An exposed tryptophan on a helix marks the site considered here, on a polymerase beta nucleotidyltransferase domain-containing protein from Verrucomicrobiota. The binder is a 116-residue nanobody (VHH).

Target sequence: MSVEGISELKETAVAYQAAVQFPALNDPRYPVHRVARSLDPYLRVIVERFQPERIILFGSYAYGQPDEHSDFDLLIIRRNIISEKASNMEIAGAFWDVPGQRPSFTILSKTPERIADRLAVKSPFYEEILGKGLEVYVAS

Starting nanobody sequence: EVQLVESGGGLVQAGGSLRLFCAASGFTSDDYTAAWLRQAPGKRREWVALIDSDGDTVYADSVKDRFTISRDNAKNTVSLQMNSLKPEDTAIYFCARLEASNNELWGQGTQVTVSS

This is the structural model for those sequences.
């Protein structure tokens, strides 16, 4: 194999193995930092399979006091979903591909337009999530 | 103690059909989400179909309009009807359930082989 062929294989392998990172999970101001390894592979599956615009962690792992029964609460902002329930089910389906003991999740899928509508009417629920939640992923 | 048991796997010609069944080996509530997954030789395991406790379903793109997941709560079974089978569908098929308690149940898998 030529030097050029080896270089091409290495570039391809690097691009293939480049994985999205979630540095916000390691911010010690948020309770989730203590369990970042448990959440990280699930966020990776969501991003790789569904290319969301944003993922926001809310609830006890963002601004509360989680215990071993607490859910990871995720708001997943995606375009062009047919229905919010179907999107939630597709994401939950993809979690089966992650090995090991799965944590409990609450998944909320919304389009950017739906989020804008909820904020326009000053929904307390969405104002709390977007104001206090931890933005763990934003698309480039 | 509750275990899932798959059946209905086998050899089938391309274009053919096969129906897989998944039965629980004891009493469970109906409050679960069930999935069929598959693992082809040399590939990682992937989900193909999912049905929730309301009976709503989602499918992987590769099997949409060809596969149908269904559940029969009276018999405590989940099934997968597979139509228009392709050689690429050759895999070990697993059933799984996620109970409301977050308890996961898995079957041992059944081989489906689609010959050309």
């Amino acid at each position: 194999m030529s030097v050029e062929g080896i270089s091409e294989l290495k570039e391809t392998a690097v691009a293939y193995q480049a994985a999205v990172q979630f540095p916000a999970l390691n911010d010690p101001r948020y309770p989730v930092h203590r369990v970042a390894r448990s959440l990280d592979p699930y966020l990776r599956v969501i991003v790789e399979r569904f290319q969301p615009e944003r993922i926001i962690l809310f609830g006890s792992y963002a601004y509360g006091q989680p215990d071993e029964h607490s859910d990871f609460d995720l708001l997943i902002i995606r375009r062009n979903i047919i229905s919010e329930k179907a999107s939630n089910m597709e994401i939950a389906g993809a979690f089966w591909d992650v090995p090991g003991q799965r944590p409990s999740f609450t998944i909320l899928s919304k389009t950017p337009e739906r989020i804008a509508d909820r904020l326009a009417v000053k929904s307390p629920f969405y104002e709390e999530i977007l104001g206090k939640g931890l933005e763990v992923y934003v698309a480039s | 103690e509750v275990q899932l048991v798959e059946s209905g796997g086998g050899l089938v010609q391309a274009g053919g059909s096969l129906r897989l069944f998944c039965a629980a080996s004891g009493f469970t509530s109906d409050d679960y989400t069930a999935a069929w997954l598959r693992q082809a030789p040399g590939k990682r395991r992937e989900w193909v179909a999912l049905i929730d406790s309301d009976g709503d379903t989602v499918y992987a793109d590769s099997v949409k309009d060809r596969f149908t997941i269904s559940r029969d709560n009276a018999k405590n079974t989940v099934s997968l009807q597979m139509n228009s089978l392709k050689p690429e569908d050759t895999a070990i098929y697993f059933c799984a359930r996620l109970e409301a308690s977050n308890n996961e149940l898995w079957g041992q898998g059944t081989q489906v082989t689609v010959s050309s």

All structures and changes in binding described here are computed predictions, not laboratory measurements. Residues are numbered sequentially along each chain, without an antibody numbering scheme.

In the starting model, target Trp96 is surrounded by binder Ala35, Leu37, Ala96, Leu98, Glu104 and Trp106. Binder Trp47, Leu50 and Val58 cover the same helix between target Ala86 and Ala94, while binder Asp52, Asp54 and Asp56 form salt bridges with target Lys85. CDR3 reaches a target loop that carries Arg102 and Ser104. Each mutant is built on the running best, initially the starting design, and is compared with it.

The mutant Thr57Ala leaves predicted affinity about where it was. This CDR2 position only grazes target Met89, whether it holds threonine or alanine, so the side chain probably contributes little. Binder Arg44 is no longer near the like charge of target Arg49, with no evident benefit. The starting design is retained.

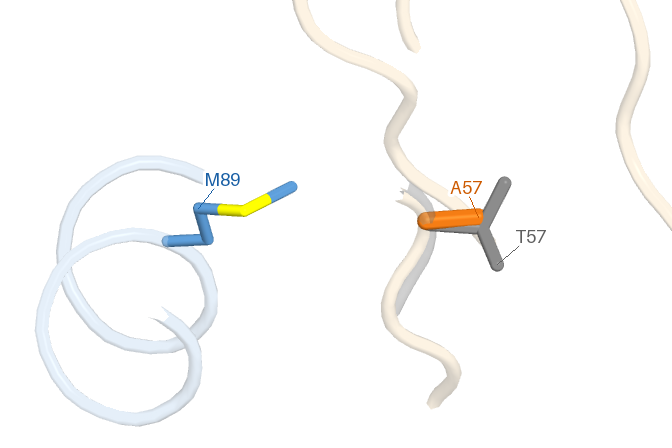
Thr57Ala beside target Met89, with the old side chain in gray, the new one in orange and the target in blue. Dashes in these pictures mark polar contacts in a single prediction; only those that persist from model to model count as bonds in the text.

With Asn102Leu, in CDR3, the modelled interaction gets weaker. The asparagine hydrogen-bonds to the backbone of target Arg102 and rests against target Ser104. Leucine keeps the Ser104 contact but has no polar group to offer the backbone, which probably accounts for the loss. Asparagine stays.

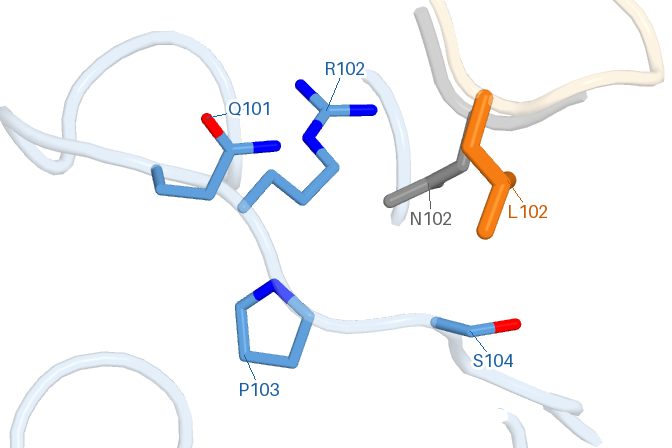
Asn102Leu with target Gln101, Arg102, Pro103 and Ser104.

Leu98Ile, also in CDR3, ranks lower than the running best and is dropped. Both isomers lie against target Trp96 and Arg102, but the mutant loses the salt bridge from binder Glu104 to target Arg102. Branching closer to the backbone may disturb the arrangement of these neighbours.

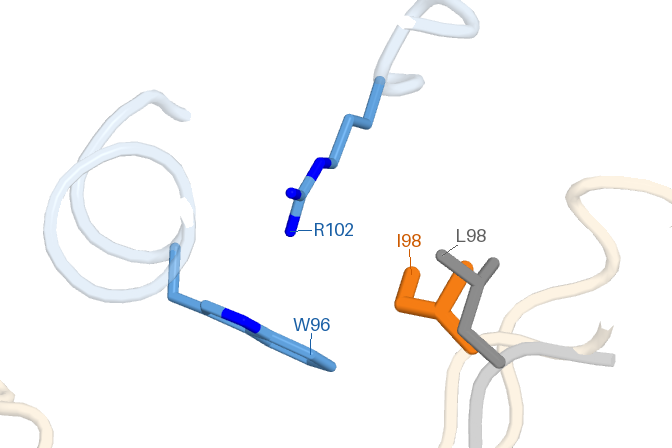
Leu98Ile with target Trp96 and Arg102.

Leu98Asp is predicted to bind far more weakly. Aspartate still touches target Trp96 and forms a salt bridge with target Arg102, but binder Asn102 loses its hydrogen bond to that arginine's backbone. The new ion pair apparently cannot make up for this and for the cost of placing a short, charged side chain beside an indole. Leucine is kept.

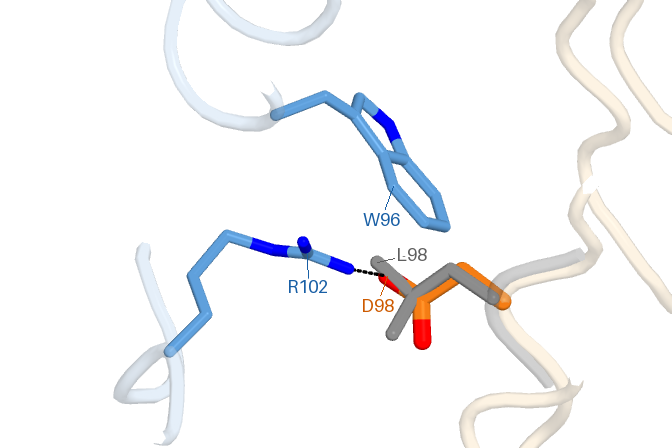
Leu98Asp with target Trp96 and Arg102.

On introducing Val58Ala in CDR2, predicted affinity rises. Valine contacts target Ala86, Met89 and Glu90, whereas alanine meets only Met89. Binder Leu50 now also reaches target Ala92, suggesting that the smaller residue lets CDR2 settle more closely onto the helix. Binder Arg44 again moves away from target Arg49, although that brought no gain with Thr57Ala. This mutant becomes the running best.

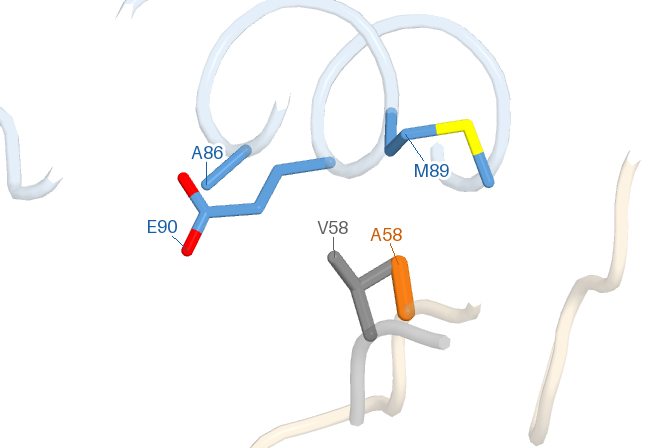
Val58Ala with target Ala86, Met89 and Glu90.

The double mutant Leu50Gly+Thr57Ile scores far below the running best and is discarded. Before mutation, Leu50 of CDR2 covers target Met89, Ala92 and Gly93, while Thr57 hardly reaches Met89. The mutant cannot be placed reliably on the target, so its contacts are unknown. Loss of the leucine's hydrophobic surface is a plausible cause, but the two mutations are not separated.

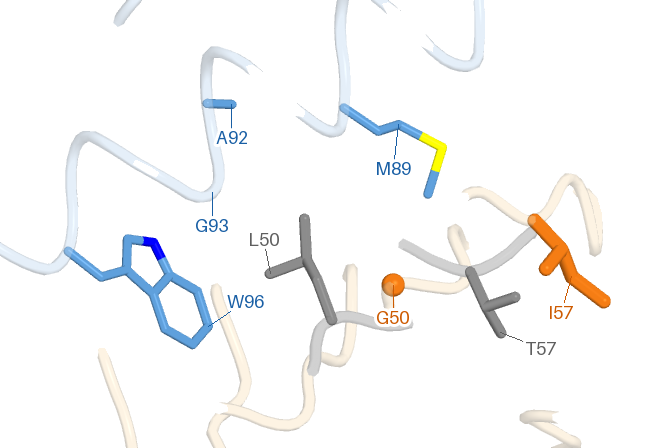
Leu50Gly+Thr57Ile with target Met89, Ala92, Gly93 and Trp96.

With Asn102Val, predicted affinity falls steeply. In the running best, the asparagine hydrogen-bonds to both the backbone of target Arg102 and target Ser104. Valine makes neither bond and only brushes Ser104. As with leucine, a nonpolar side chain seems a poor partner for this polar stretch of loop, and the mutation is not kept.

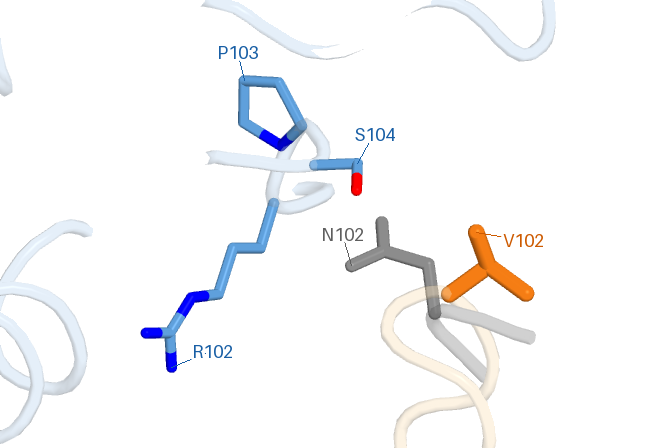
Asn102Val with target Arg102, Pro103 and Ser104.

Asp52Asn+Ala100Ser ranks about level with the running best, which stays in place. In CDR2, residue 52 keeps its contact with target Met89 but gives up its salt bridge to target Lys85. Binder Asp54 also loses its bridge to that lysine, and binder Asp56 gains contact with Met89. Residue 100, in CDR3, has no consistent contact with the target as either alanine or serine.

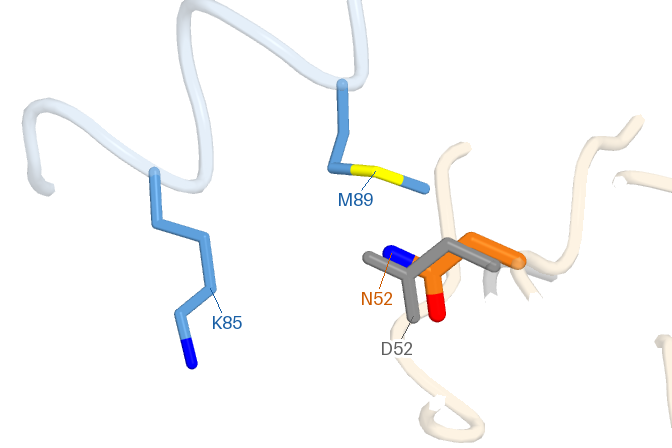
Asp52Asn with target Lys85 and Met89.

For Leu50Tyr+Arg97Trp, the modelled interaction gets much weaker, and no dependable binding geometry emerges. Leu50 sits directly on the target helix, where a tyrosine may be hard to accommodate, while Arg97 of CDR3 makes only glancing contact with target Trp96. Either aromatic replacement could be responsible, and neither is carried forward.

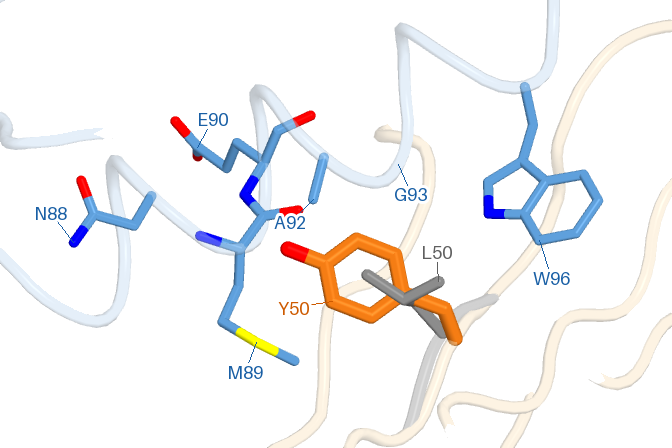
Leu50Tyr, laid onto the earlier design's pose, with target Asn88, Met89, Glu90, Ala92, Gly93 and Trp96.

Asp52Asn alone is predicted to bind more tightly, and it joins Val58Ala in the running best. As before, binder residues 52 and 54 lose their salt bridges to target Lys85, Asn52 stays against target Met89, and binder Asp56 gains contact with Met89. Because Asp56 still pairs with the lysine, a neutral amide may relieve crowding of negative charge at little cost. The comparison implies that Ala100Ser offsets the gain in the earlier double mutant, for reasons the contacts do not reveal.

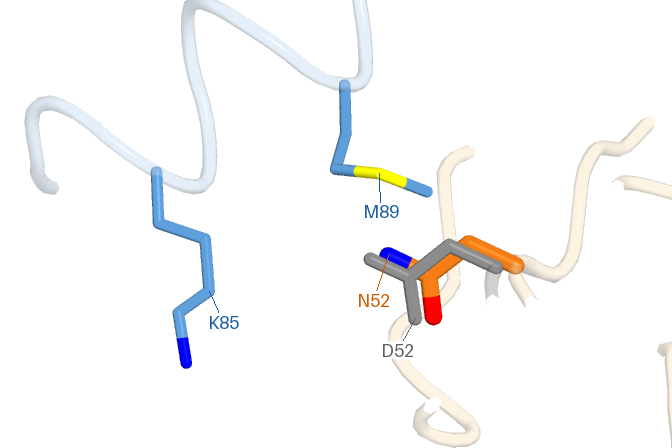
Asp52Asn with target Lys85 and Met89.

Leu50Met scores below this new running best. Leucine now touches target Trp96 as well as Met89, Ala92 and Gly93, and methionine keeps all of these except Trp96. The branched leucine probably fills the space beside the indole better than a flexible, unbranched chain, and it is retained.

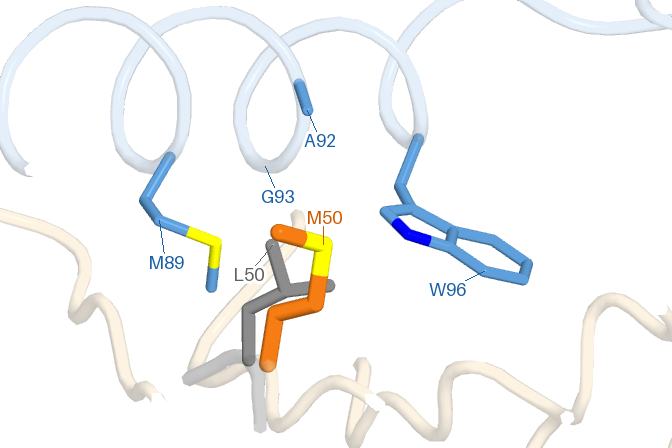
Leu50Met with target Met89, Ala92, Gly93 and Trp96.

Ala58Ser ranks far lower and is set aside. The alanine methyl rests on target Met89, whereas the serine mutant has no reliable placement. The change in size is small, so the penalty may come from burying a hydroxyl against a nonpolar side chain, though there are no mutant contacts to confirm this.

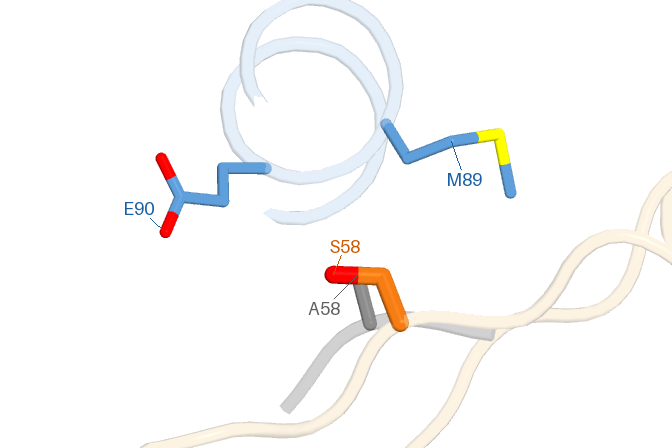
Ala58Ser with target Met89 and Glu90.

When Leu50Tyr is made on its own, predicted affinity falls sharply. Tyrosine touches the same target residues as leucine (Met89, Ala92, Gly93 and Trp96), but binder Asn102 loses contact with target Ser104. The larger ring may shift the nanobody on the helix, although the contacts hardly explain so large a drop. Tyrosine could therefore have sufficed for the loss seen with Leu50Tyr+Arg97Trp. Leucine stays.

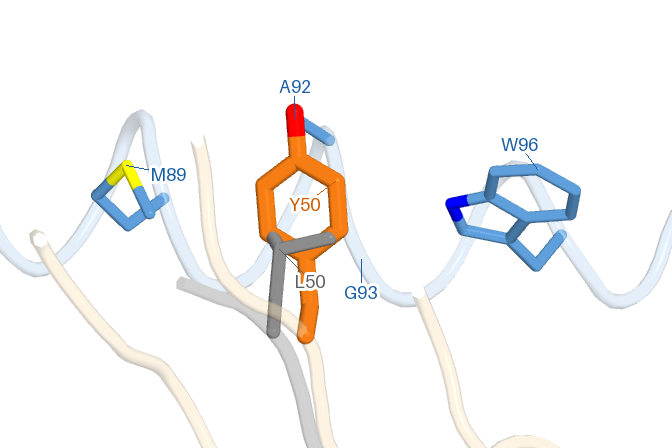
Leu50Tyr with target Met89, Ala92, Gly93 and Trp96.

Asp56Asn+Arg97Lys is predicted to bind much more weakly, and its position on the target is uncertain. Binder Asp56 lies against target Lys85 and Met89 and supplies the remaining salt bridge to the lysine, while binder Arg97 only skims target Trp96. Removing that bridge is a reasonable explanation, but a contribution from Arg97Lys cannot be excluded. The running best is unchanged.

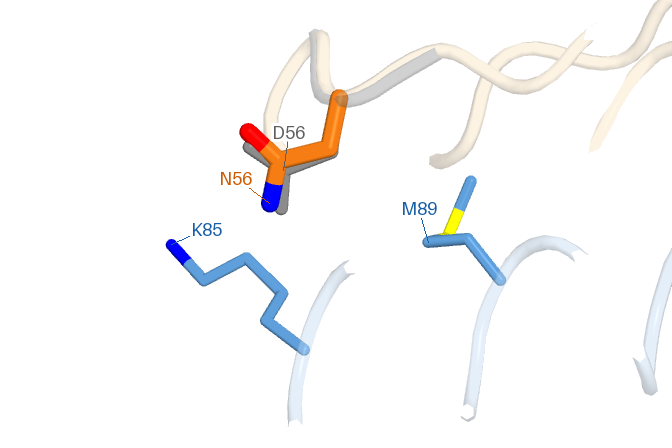
Asp56Asn, laid onto the earlier design's pose, with target Lys85 and Met89.

With Ala58Leu, the modelled interaction gets far weaker. Alanine's contact with target Met89 gives way to a complex too uncertain to interpret. Since alanine already ranks above valine here, leucine is probably too large for the space against the helix. It is not adopted.

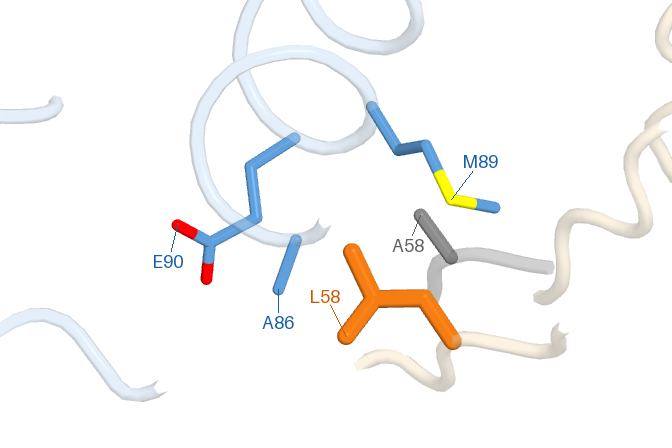
Ala58Leu with target Ala86, Met89 and Glu90.

Ala58Glu+Arg97Gln scores far below the running best and yields no trustworthy complex. Glutamate would put a long, charged side chain where alanine meets target Met89, near the like charge of target Glu90. Glutamine replaces an arginine that has only marginal contact with target Trp96. Their effects are not isolated, and both are dropped.

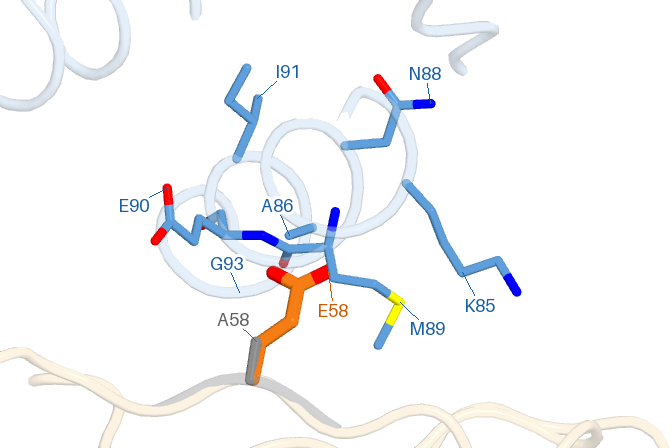
Ala58Glu, laid onto the earlier design's pose, with target residues including Lys85, Ala86, Met89, Glu90 and Gly93.

For Ala58Asn, predicted affinity falls by a wide margin, again without a well-defined binding mode. Asparagine is both larger and more polar than the alanine that meets target Met89, so it combines the liabilities inferred for leucine and serine. Alanine remains.

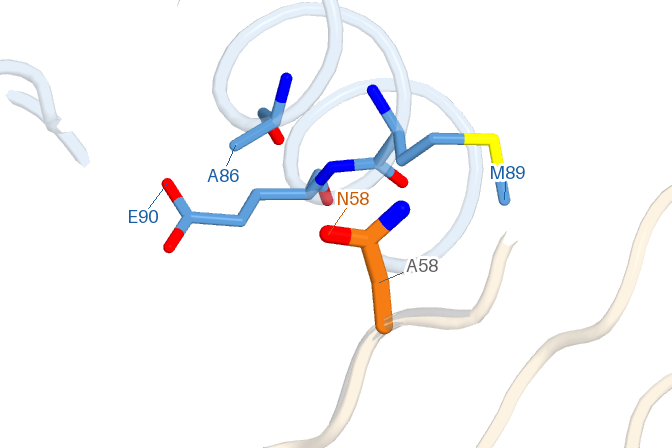
Ala58Asn with target Ala86, Met89 and Glu90.

Arg97Phe+Leu98Arg ranks higher and becomes the running best. Binder Arg98 preserves leucine's contacts with target Trp96 and Arg102 and adds hydrogen bonds to the backbone of target Arg102 and Pro103, despite the nearby positive charge of Arg102. Binder Asn102 loses its own bond to that backbone and its contact with target Ser104. Phe97 has no persistent target contact, where arginine grazed Trp96. Arg98 appears to take over the anchoring of the loop, but neither mutation is tested alone, so the gain belongs to the pair.

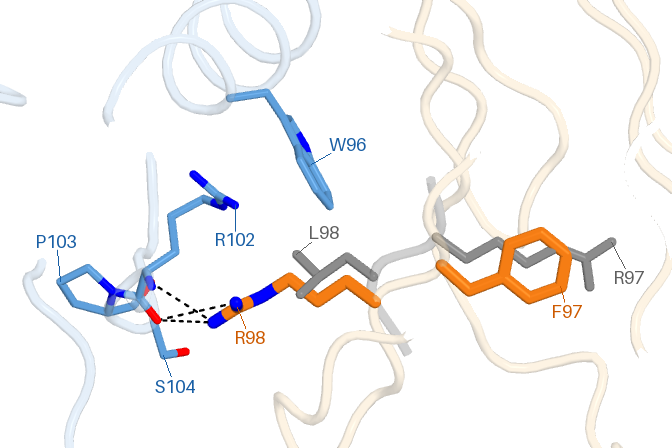
Arg97Phe+Leu98Arg with target Trp96, Arg102, Pro103 and Ser104.

The best design overall is Asp52Asn+Val58Ala+Arg97Phe+Leu98Arg. It is predicted to bind far more tightly than the starting nanobody, and its interface is modelled with confidence.

Final nanobody sequence: EVQLVESGGGLVQAGGSLRLFCAASGFTSDDYTAAWLRQAPGKRREWVALINSDGDTAYADSVKDRFTISRDNAKNTVSLQMNSLKPEDTAIYFCAFREASNNELWGQGTQVTVSS

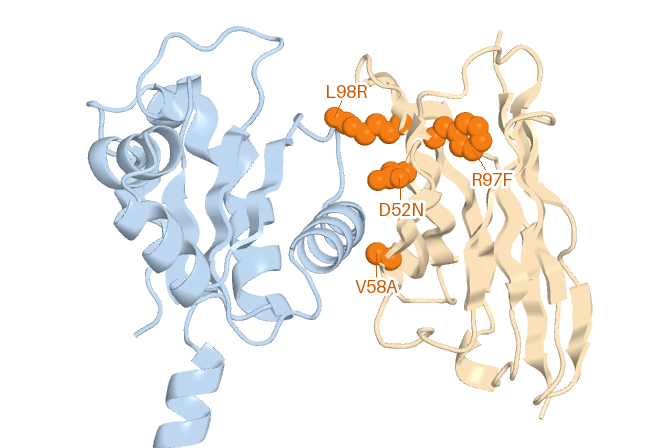
The whole final complex, with the target in pale blue, the binder in pale orange and the side chains that differ from the start as orange spheres.

The predictions favor a binder that encloses target Trp96 and lies close along its helix. Binder Ala35, Leu37, Trp47, Leu50, Ala96, Arg98, Glu104 and Trp106 surround the tryptophan, and Trp47 also covers target Gly93 and Ala94 and makes a backbone hydrogen bond to target Asp97. Of these positions only 50 and 98 are varied, so the roles of the others rest on the model alone. Against the helix, the preferred side chains are nonpolar and closely sized: leucine at binder position 50 and alanine at 58.

The edges of the site favor selected polar contacts. Binder Asp56 pairs with target Lys85, binder Lys64 with target Glu90, and binder Glu104 with target Arg102, while binder position 52 does better as asparagine than as aspartate. The backbone of the target loop appears to want a hydrogen-bonding partner, either binder Asn102 or, alongside Phe97, Arg98. The predictions disfavor methionine or tyrosine at binder position 50, larger or polar residues at 58, isoleucine or aspartate at 98, and nonpolar replacements for Asn102 while it holds the loop. Neutralizing Asp56 is also suspect, although it is tested only within a double mutant.